# Nanobody mutations at the surface of a phage tail assembly chaperone

The target is a phage tail assembly chaperone protein, or possibly one domain of it. Its site combines a charged helical face with neighbouring loops that offer acidic side chains, hydrophobic patches and exposed backbone.

Target sequence: MRFEVIEGSREWTEPAWRNTNSLQASILVEDVEAEARRRLRSCKLNEWRTREFITGQPMPDDIRHFAMQVEFAAVAIARLSPIPDDFDSDVYWPRMLGR

Starting nanobody, 121 residues: QVQLVESGGGLVQAGDSLRLSCAASGLTDDIRSMGWFRQAPGREREFVASIRWSGVIDYGTDSVKGRFAISRDNAKNTMYLQMNSLKPEDTAVYYCAASLKSYRVDKYDYWGQGTQVTVSS

Computed backbone of the complex, before any changes:
Amino acid sequence: MRFEVIEGSREWTEPAWRNTNSLQASILVEDVEAEARRRLRSCKLNEWRTREFITGQPMPDDIRHFAMQVEFAAVAIARLSPIPDDFDSDVYWPRMLGR
Amino acid sequence: QVQLVESGGGLVQAGDSLRLSCAASGLTDDIRSMGWFRQAPGREREFVASIRWSGVIDYGTDSVKGRFAISRDNAKNTMYLQMNSLKPEDTAVYYCAASLKSYRVDKYDYWGQGTQVTVSS
């Protein structure tokens, strides 16, 4: 964006966040923990825990193993220095087993 | 498929406070961050503040730091911007934005229609 003078079109839509350094803030441990919770919610871990508690029947082994793997990945990622900007890429996390 | 609706703008005097709201609806479970931007006539859109799903908060220019506070109510899927000690230079249309794909605040996929804030001297 340069000296453009058409106020209502180009200037309104593009350059705002190029002017703030806060838009490049680092990934924090809290972000890794939030991503882990998101992935555990996607396999409905809390629903399986509730069903196991109520019925006494264990949750499927693949759900239990997936949950442990997600928690392990979160710990490992959170120890990196710095935590990668792309930490939420699927390459760092266990995959969902067909569910 | 997220919809964002701002509210709480208006005409106030310098030194007054306003609280803006941004209600999110639709597929809100995928939101990674939400933020506020503002645009004054004849000026470029400016980052004001953002809050990540994790609770991490970022503020834009040093001039808004300390006067504005961003917060979120997860139960209501609503983000707030408390603006204190308002100045005429805060006059702008304020936009709510959301990103579904990044914990960083460098890309926003969804935008509200904006709410006008006018601060008279």
């Amino acid at each position: 964006m340069r000296f453009e003078v058409i106020e209502g079109s180009r200037e309104w839509t593009e350059p705002a966040w190029r002017n703030t350094n806060s838009l490049q803030a680092s990934i924090l441990v809290e972000d890794v923990e939030a991503e882990a919770r998101r992935r555990l919610r996607s396999c409905k871990l809390n629903e399986w825990r509730t069903r196991e508690f109520i019925t006494g029947q264990p949750m499927p082994d693949d759900i239990r193993h997936f949950a442990m793997q997600v928690e392990f990945a979160a710990v490992a990622i959170a120890r990196l220095s710095p935590i990668p900007d792309d930490f939420d890429s699927d390459v760092y996390w266990p995959r969902m087993l067909g569910r | 498929q997220v919809q964002l609706v701002e509210s709480g703008g208006g005409l106030v005097q310098a030194g007054d406070s306003l609280r803006l709201s941004c209600a999110a609806s639709g597929l809100t479970d995928d939101i990674r961050s939400m933020g506020w931007f503002r645009q004054a006539p004849g000026r470029e859109r400016e980052f004001v503040a953002s809050i990540r799903w994790s609770g991490v908060i970022d503020y834009g220019t040093d001039s808004v730091k300390g006067r504005f506070a961003i917060s979120r109510d997860n139960a209501k899927n609503t983000m707030y911007l408390q603006m204190n000690s308002l100045k005429p230079e805060d006059t702008a249309v304020y936009y709510c934005a959301a990103s579904l794909k990044s914990y960083r605040v460098d890309k926003y996929d969804y935008w509200g229609q904006g709410t006008q804030v006018t601060v008279s001297s």

All structures here are predicted, and every binding outcome is computed from them rather than measured. Numbering is sequential along each chain, not by an antibody scheme. Mutations are always in the binder, and each variant is built on and compared with the reference, the best design up to that point.

## CDR2 and CDR3 at the acidic side chains

R52L, in CDR2, is expected to reduce affinity. Binder R52 forms a salt bridge with target D31 and a hydrogen bond to the backbone of target S26. Leucine can supply neither, which probably explains why the variant has no reliable placement.

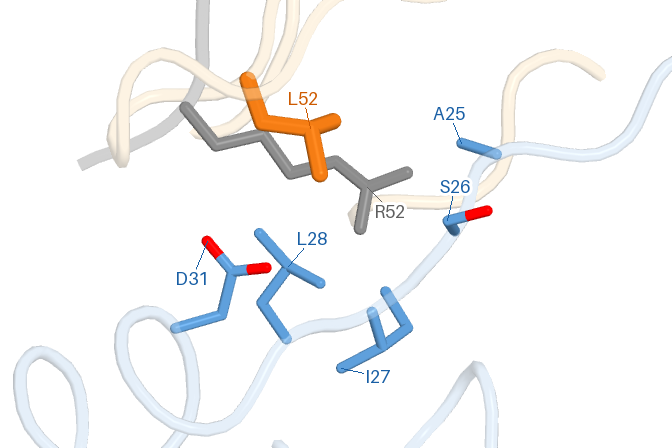
R52L near target S26, L28 and D31, with the old side chain gray, the new one orange and target residues blue. Dashes in these pictures mark polar contacts in a single prediction; only those that persist from model to model count as bonds in the text.

The CDR3 pair Y103A and R104H is expected to leave affinity about the same. Binder Y103 lies against target D31, F87 and D88 and hydrogen-bonds to E35, while binder R104 forms a salt bridge with target D85. In a shifted pose, the alanine makes a backbone-to-backbone hydrogen bond with target A25 and rests on I27, and the histidine hydrogen-bonds to D85. Binder R32 and W111 lose their packing against target R38 and W17, respectively. Gains and losses seem to balance, and the reference stands.

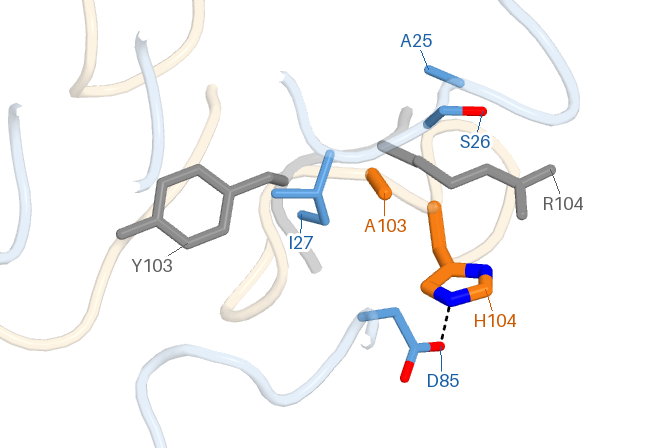
Y103A and R104H near target A25, I27 and D85, with the old binder laid onto the new pose.

With R52Y, affinity is expected to fall. Tyrosine can donate a hydrogen bond but has no charge to pair with target D31, and the binding mode becomes uncertain. Together with the leucine result, this suggests that arginine's charge and reach matter here.

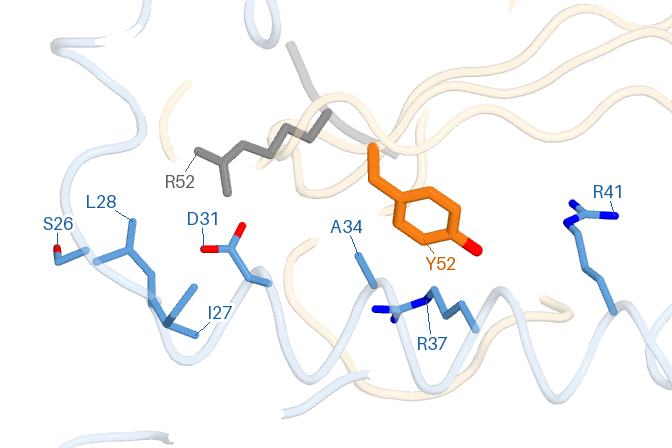
R52Y near target S26, L28, D31 and A34.

Combining S54N in CDR2 with D106T in CDR3 is expected to reduce affinity. Binder S54 fits against target E30 and D31 and hydrogen-bonds to the latter, whereas binder D106 only grazes target W17 and L23. No dependable pose emerges. The larger asparagine may crowd the helix, but the two effects cannot be separated.

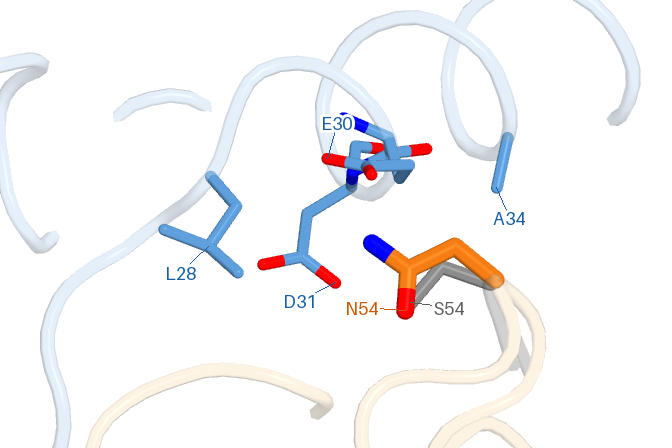
S54N near target E30, D31 and A34, with the variant laid onto the earlier design's pose.

## The CDR2 tip and neighbouring loops

W53L is expected to enhance affinity, and this variant becomes the reference. Binder W53 rests on target A34 and R41. After a shift in pose, the leucine lies against target R38 instead. A smaller hydrophobic group plausibly fits the helix better, since the aliphatic stem of an arginine offers a nonpolar surface.

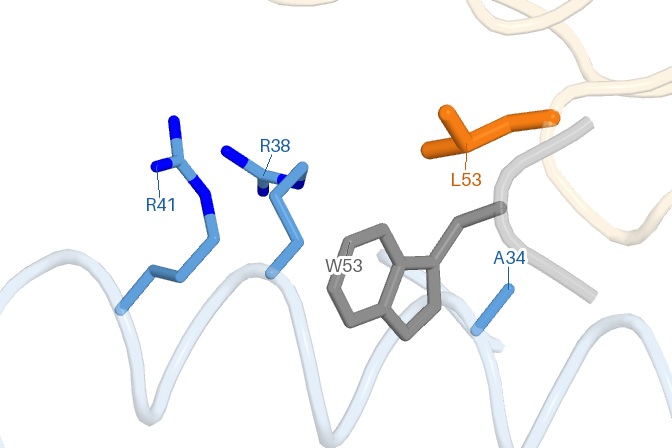
W53L beside target A34, R38 and R41.

R32Y in CDR1, together with S54Y, is expected to reduce affinity sharply. Binder R32 leans on target R38 despite their shared positive charge, and S54 still hydrogen-bonds to target D31. The two tyrosines leave the complex without a well-defined arrangement. Any relief of repulsion may be outweighed by bulk at position 54, though neither mutation is isolated.

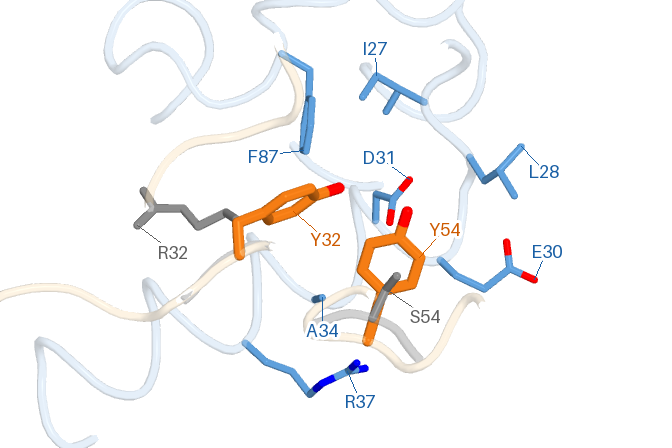
S54Y and R32Y with target E30, D31, A34 and R37, the variant laid onto the earlier design's pose.

A large loss of affinity is expected from L53Q. It replaces the leucine lying along target R38 with a polar side chain of similar size, and the pose is no longer trustworthy. Because tryptophan and leucine both support a defined complex, this position appears to need nonpolar character.

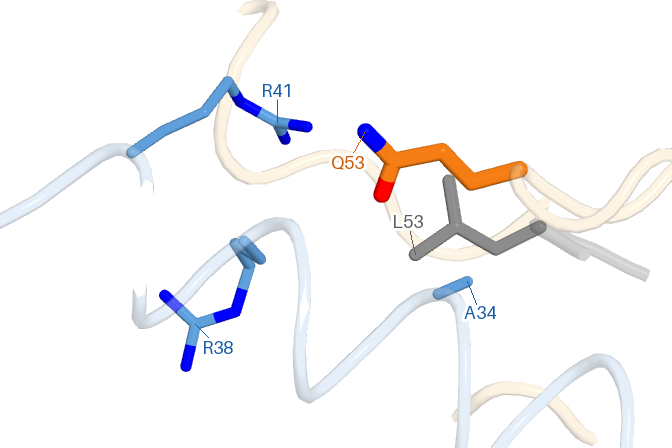
L53Q beside target A34, R38 and R41.

S54T alone is expected to reduce affinity substantially. Threonine keeps the hydroxyl with which serine bonds to target D31, yet the variant cannot be placed with confidence. Its added branching methyl group is the likely difficulty, implying very little room against target E30 and D31.

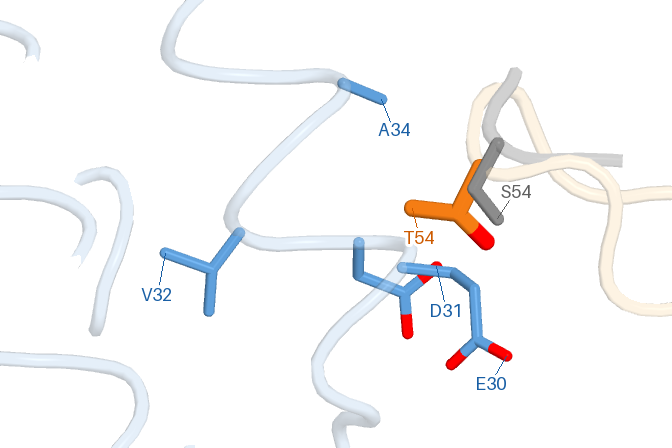
S54T near target E30, D31 and A34, with the variant laid onto the earlier design's pose.

For S54Q with V105I in CDR3, the expected drop in affinity is also large. Binder V105 has only marginal contact with target W17 and N21, while glutamine lengthens the side chain facing target E30 and D31. The docking is uncertain. Crowding at position 54 fits the threonine result, although the isoleucine may contribute.

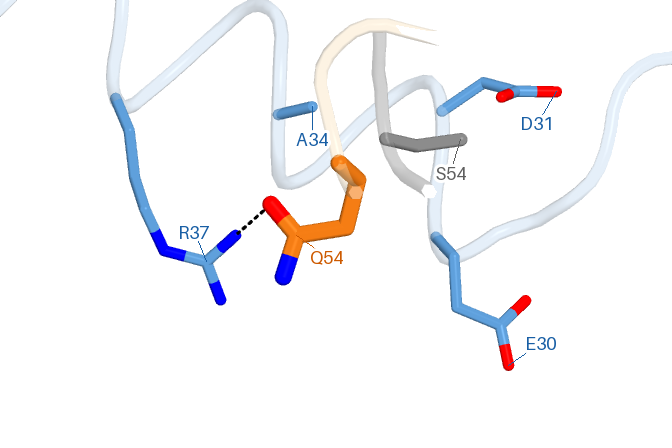
S54Q near target E30, D31, A34 and R37.

S54G with R104N is expected to enhance affinity, and both mutations join L53 in the new reference. The pose shifts, and the glycine, without serine's hydrogen bond to target D31, only skims target E30, A34 and R37. At binder position 104, packing on target A25 and the salt bridge with D85 give way to a hydrogen bond to the A25 backbone. Smaller residues may let the loops settle more comfortably despite the lost polar bonds, but neither mutation can be credited alone.

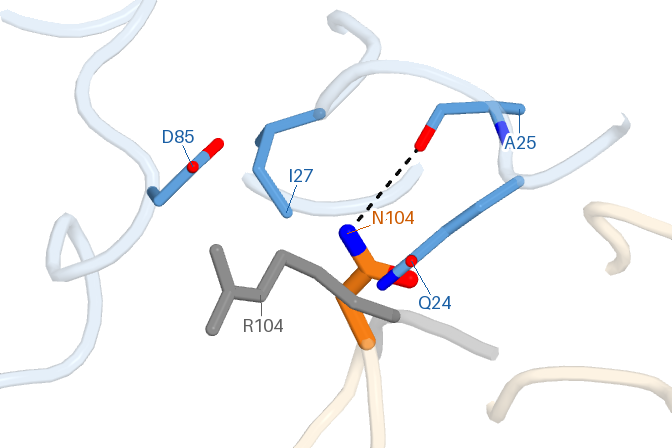
R104N near target Q24, A25, I27 and D85.

## CDR3 and the edges of the site

Y103I is expected to reduce affinity greatly. In this reference, binder Y103 hydrogen-bonds to both the side chain and backbone of target E35 and nestles against F87 and D88. Isoleucine lacks the ring and hydroxyl, and no convincing pose is found. Alanine may have been tolerated because its small size allowed a different backbone contact, although it came with R104H and in another background.

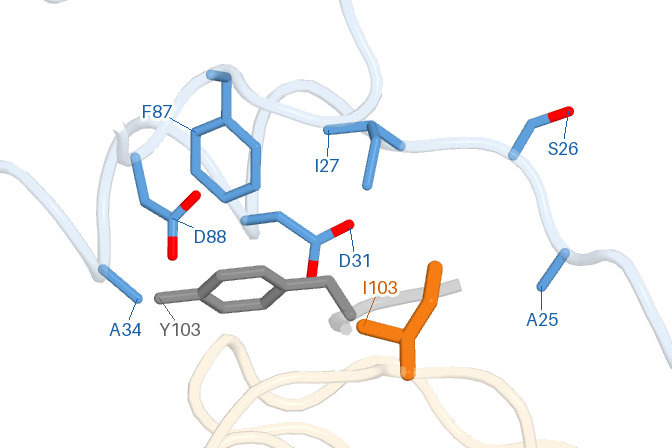
Y103I near target D31, A34, F87 and D88.

Little change in affinity is expected from N104P, which is not retained. Proline gives up the hydrogen bond to target A25 and makes no consistent contact. As the pose shifts, CDR1 changes partners: binder D30 leaves target R41 and replaces binder D29 in the salt bridge with target R38. Binder R32 gains a salt bridge with target E35 but approaches the like-charged R39. These exchanges may offset the lost bond.

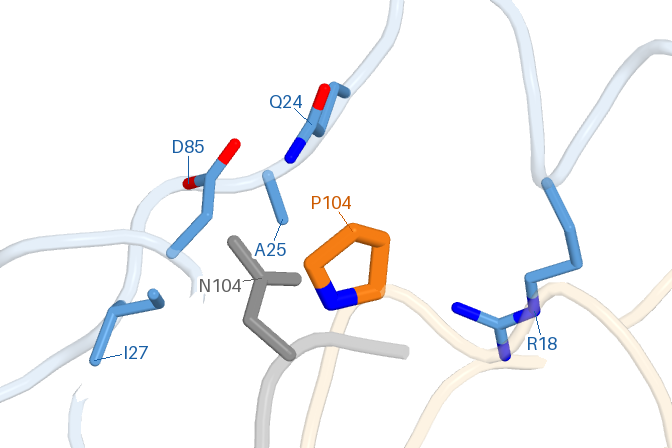
N104P near target Q24, A25, I27 and D85.

D58Q in CDR2 and Y108R in CDR3 are together expected to have no clear effect on affinity. Binder D58 brushes target L23, Q24 and A25, and the glutamine is similarly distant from target S22 and A25. The arginine lies more firmly against target W17 than the tyrosine does, but the shifted pose costs binder N104 its hydrogen bond to target A25. The trade appears even, and neither mutation is kept.

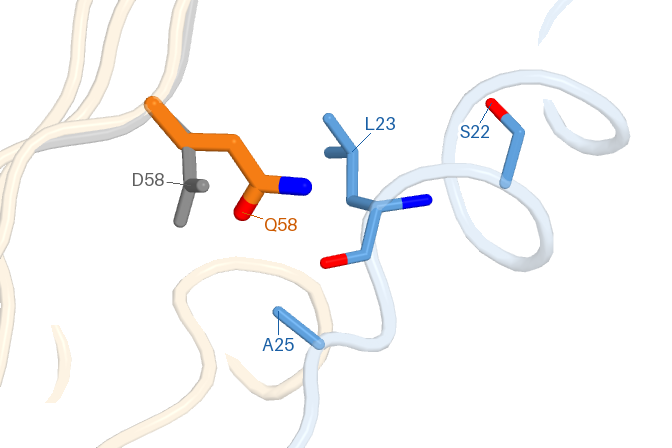
D58Q near target S22, L23 and A25, with the old binder laid onto the new pose.

Affinity is expected to stay roughly level with S102R in CDR3. The serine has only a glancing contact with target D88, and the arginine likewise with D85, forming no salt bridge. The pose moves, CDR1 exchanges salt bridges as it does with N104P, and binder N104 gains contact with target I27. A positive charge near acidic residues is apparently not enough, and the reference is unchanged.

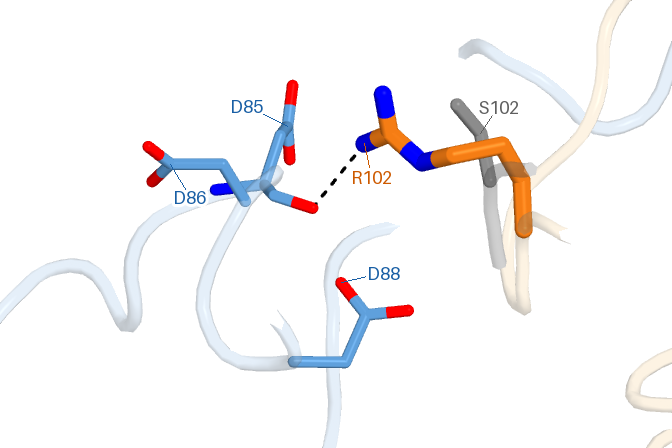
S102R near target D85, D86 and D88.

## CDR2 and its flank

G54Y with D58E is expected to reduce affinity severely. Both original residues make only light contact, binder G54 with the target helix and D58 with the loop around target A25. The variant has no secure placement. Glutamate's role is unresolved, but a ring at position 54 fits the pattern of losses whenever that residue is larger than serine.

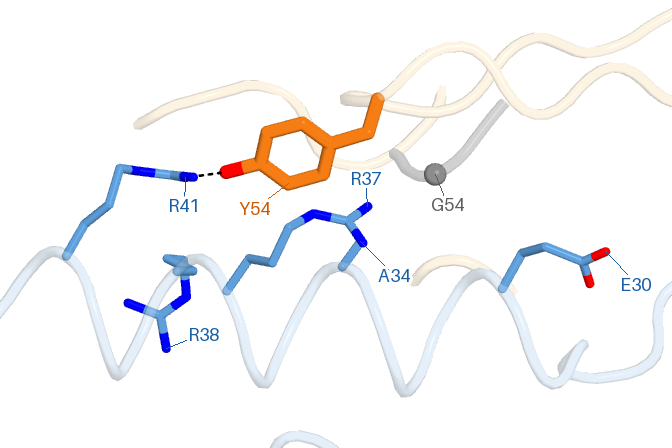
G54Y near target E30, A34, R37 and R38.

An enhancement of affinity is expected from D58H, which is carried into the reference. Where the aspartate merely skirts target L23, Q24 and A25, the histidine settles against A25 in a shifted pose. A flat, largely uncharged ring probably suits this small nonpolar surface better than a carboxylate. Removing the charge may not suffice, since the glutamine variant, which also carries Y108R, shows no gain.

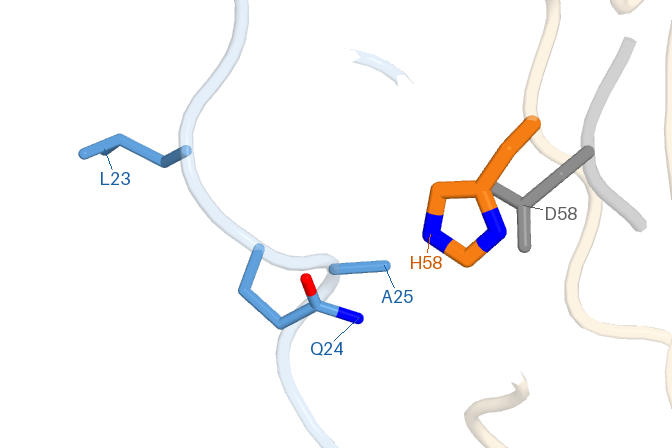
D58H beside target L23, Q24 and A25.

Y59N in CDR2 with Y103F is expected to reduce affinity markedly. Binder Y59 makes no lasting contact with the target, whereas Y103 hydrogen-bonds to target E35 and lies against F87 and D88. Phenylalanine keeps the ring but drops the hydroxyl, and the pose becomes unreliable. The missing bond is a plausible cause, although Y59N could also disturb the nanobody's own structure.

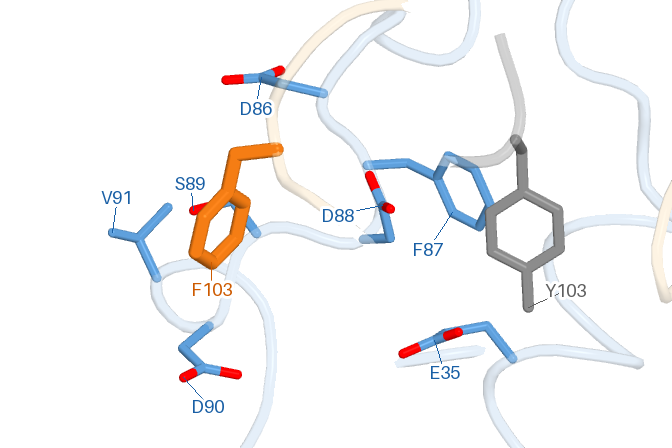
Y103F near target E35, F87 and D88, with the variant laid onto the earlier design's pose.

## The assembled interface

The best design carries W53L, S54G, D58H and R104N. Its expected affinity is far higher than that of the starting nanobody, and its interface is predicted with moderate confidence.

Final sequence: QVQLVESGGGLVQAGDSLRLSCAASGLTDDIRSMGWFRQAPGREREFVASIRLGGVIHYGTDSVKGRFAISRDNAKNTMYLQMNSLKPEDTAVYYCAASLKSYNVDKYDYWGQGTQVTVSS

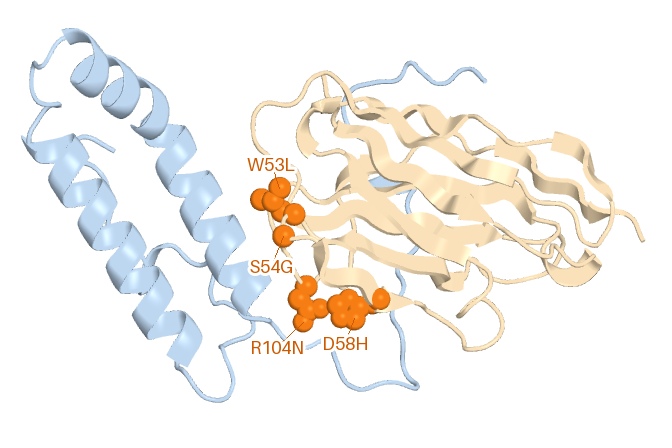
The final complex, with the target pale blue, the binder pale orange and side chains that differ from the start as orange spheres.

## What the target wants from a binder

The predictions favor arginine at binder position 52, engaging target D31 and the S26 backbone, and tyrosine at 103, bonding to target E35 beside F87 and D88. They also favor a compact hydrophobic residue at 53 against target A34 and R38, minimal bulk at 54, and histidine at 58 against target A25. Position 104 is more permissive: asparagine bonds to the target A25 backbone, but proline fares about equally.

Other contacts are modelled without being tested individually. Binder D29 and D30 pair with target R38 and R41, respectively, binder V56 covers target L28, and binder F37, F47 and Y108 gather around target W17.

The predictions disfavor leucine or tyrosine at binder position 52, polar glutamine at 53, anything larger than serine at 54, and isoleucine or probably phenylalanine at 103. Across this site, close fit appears to count for more than simply adding a complementary charge.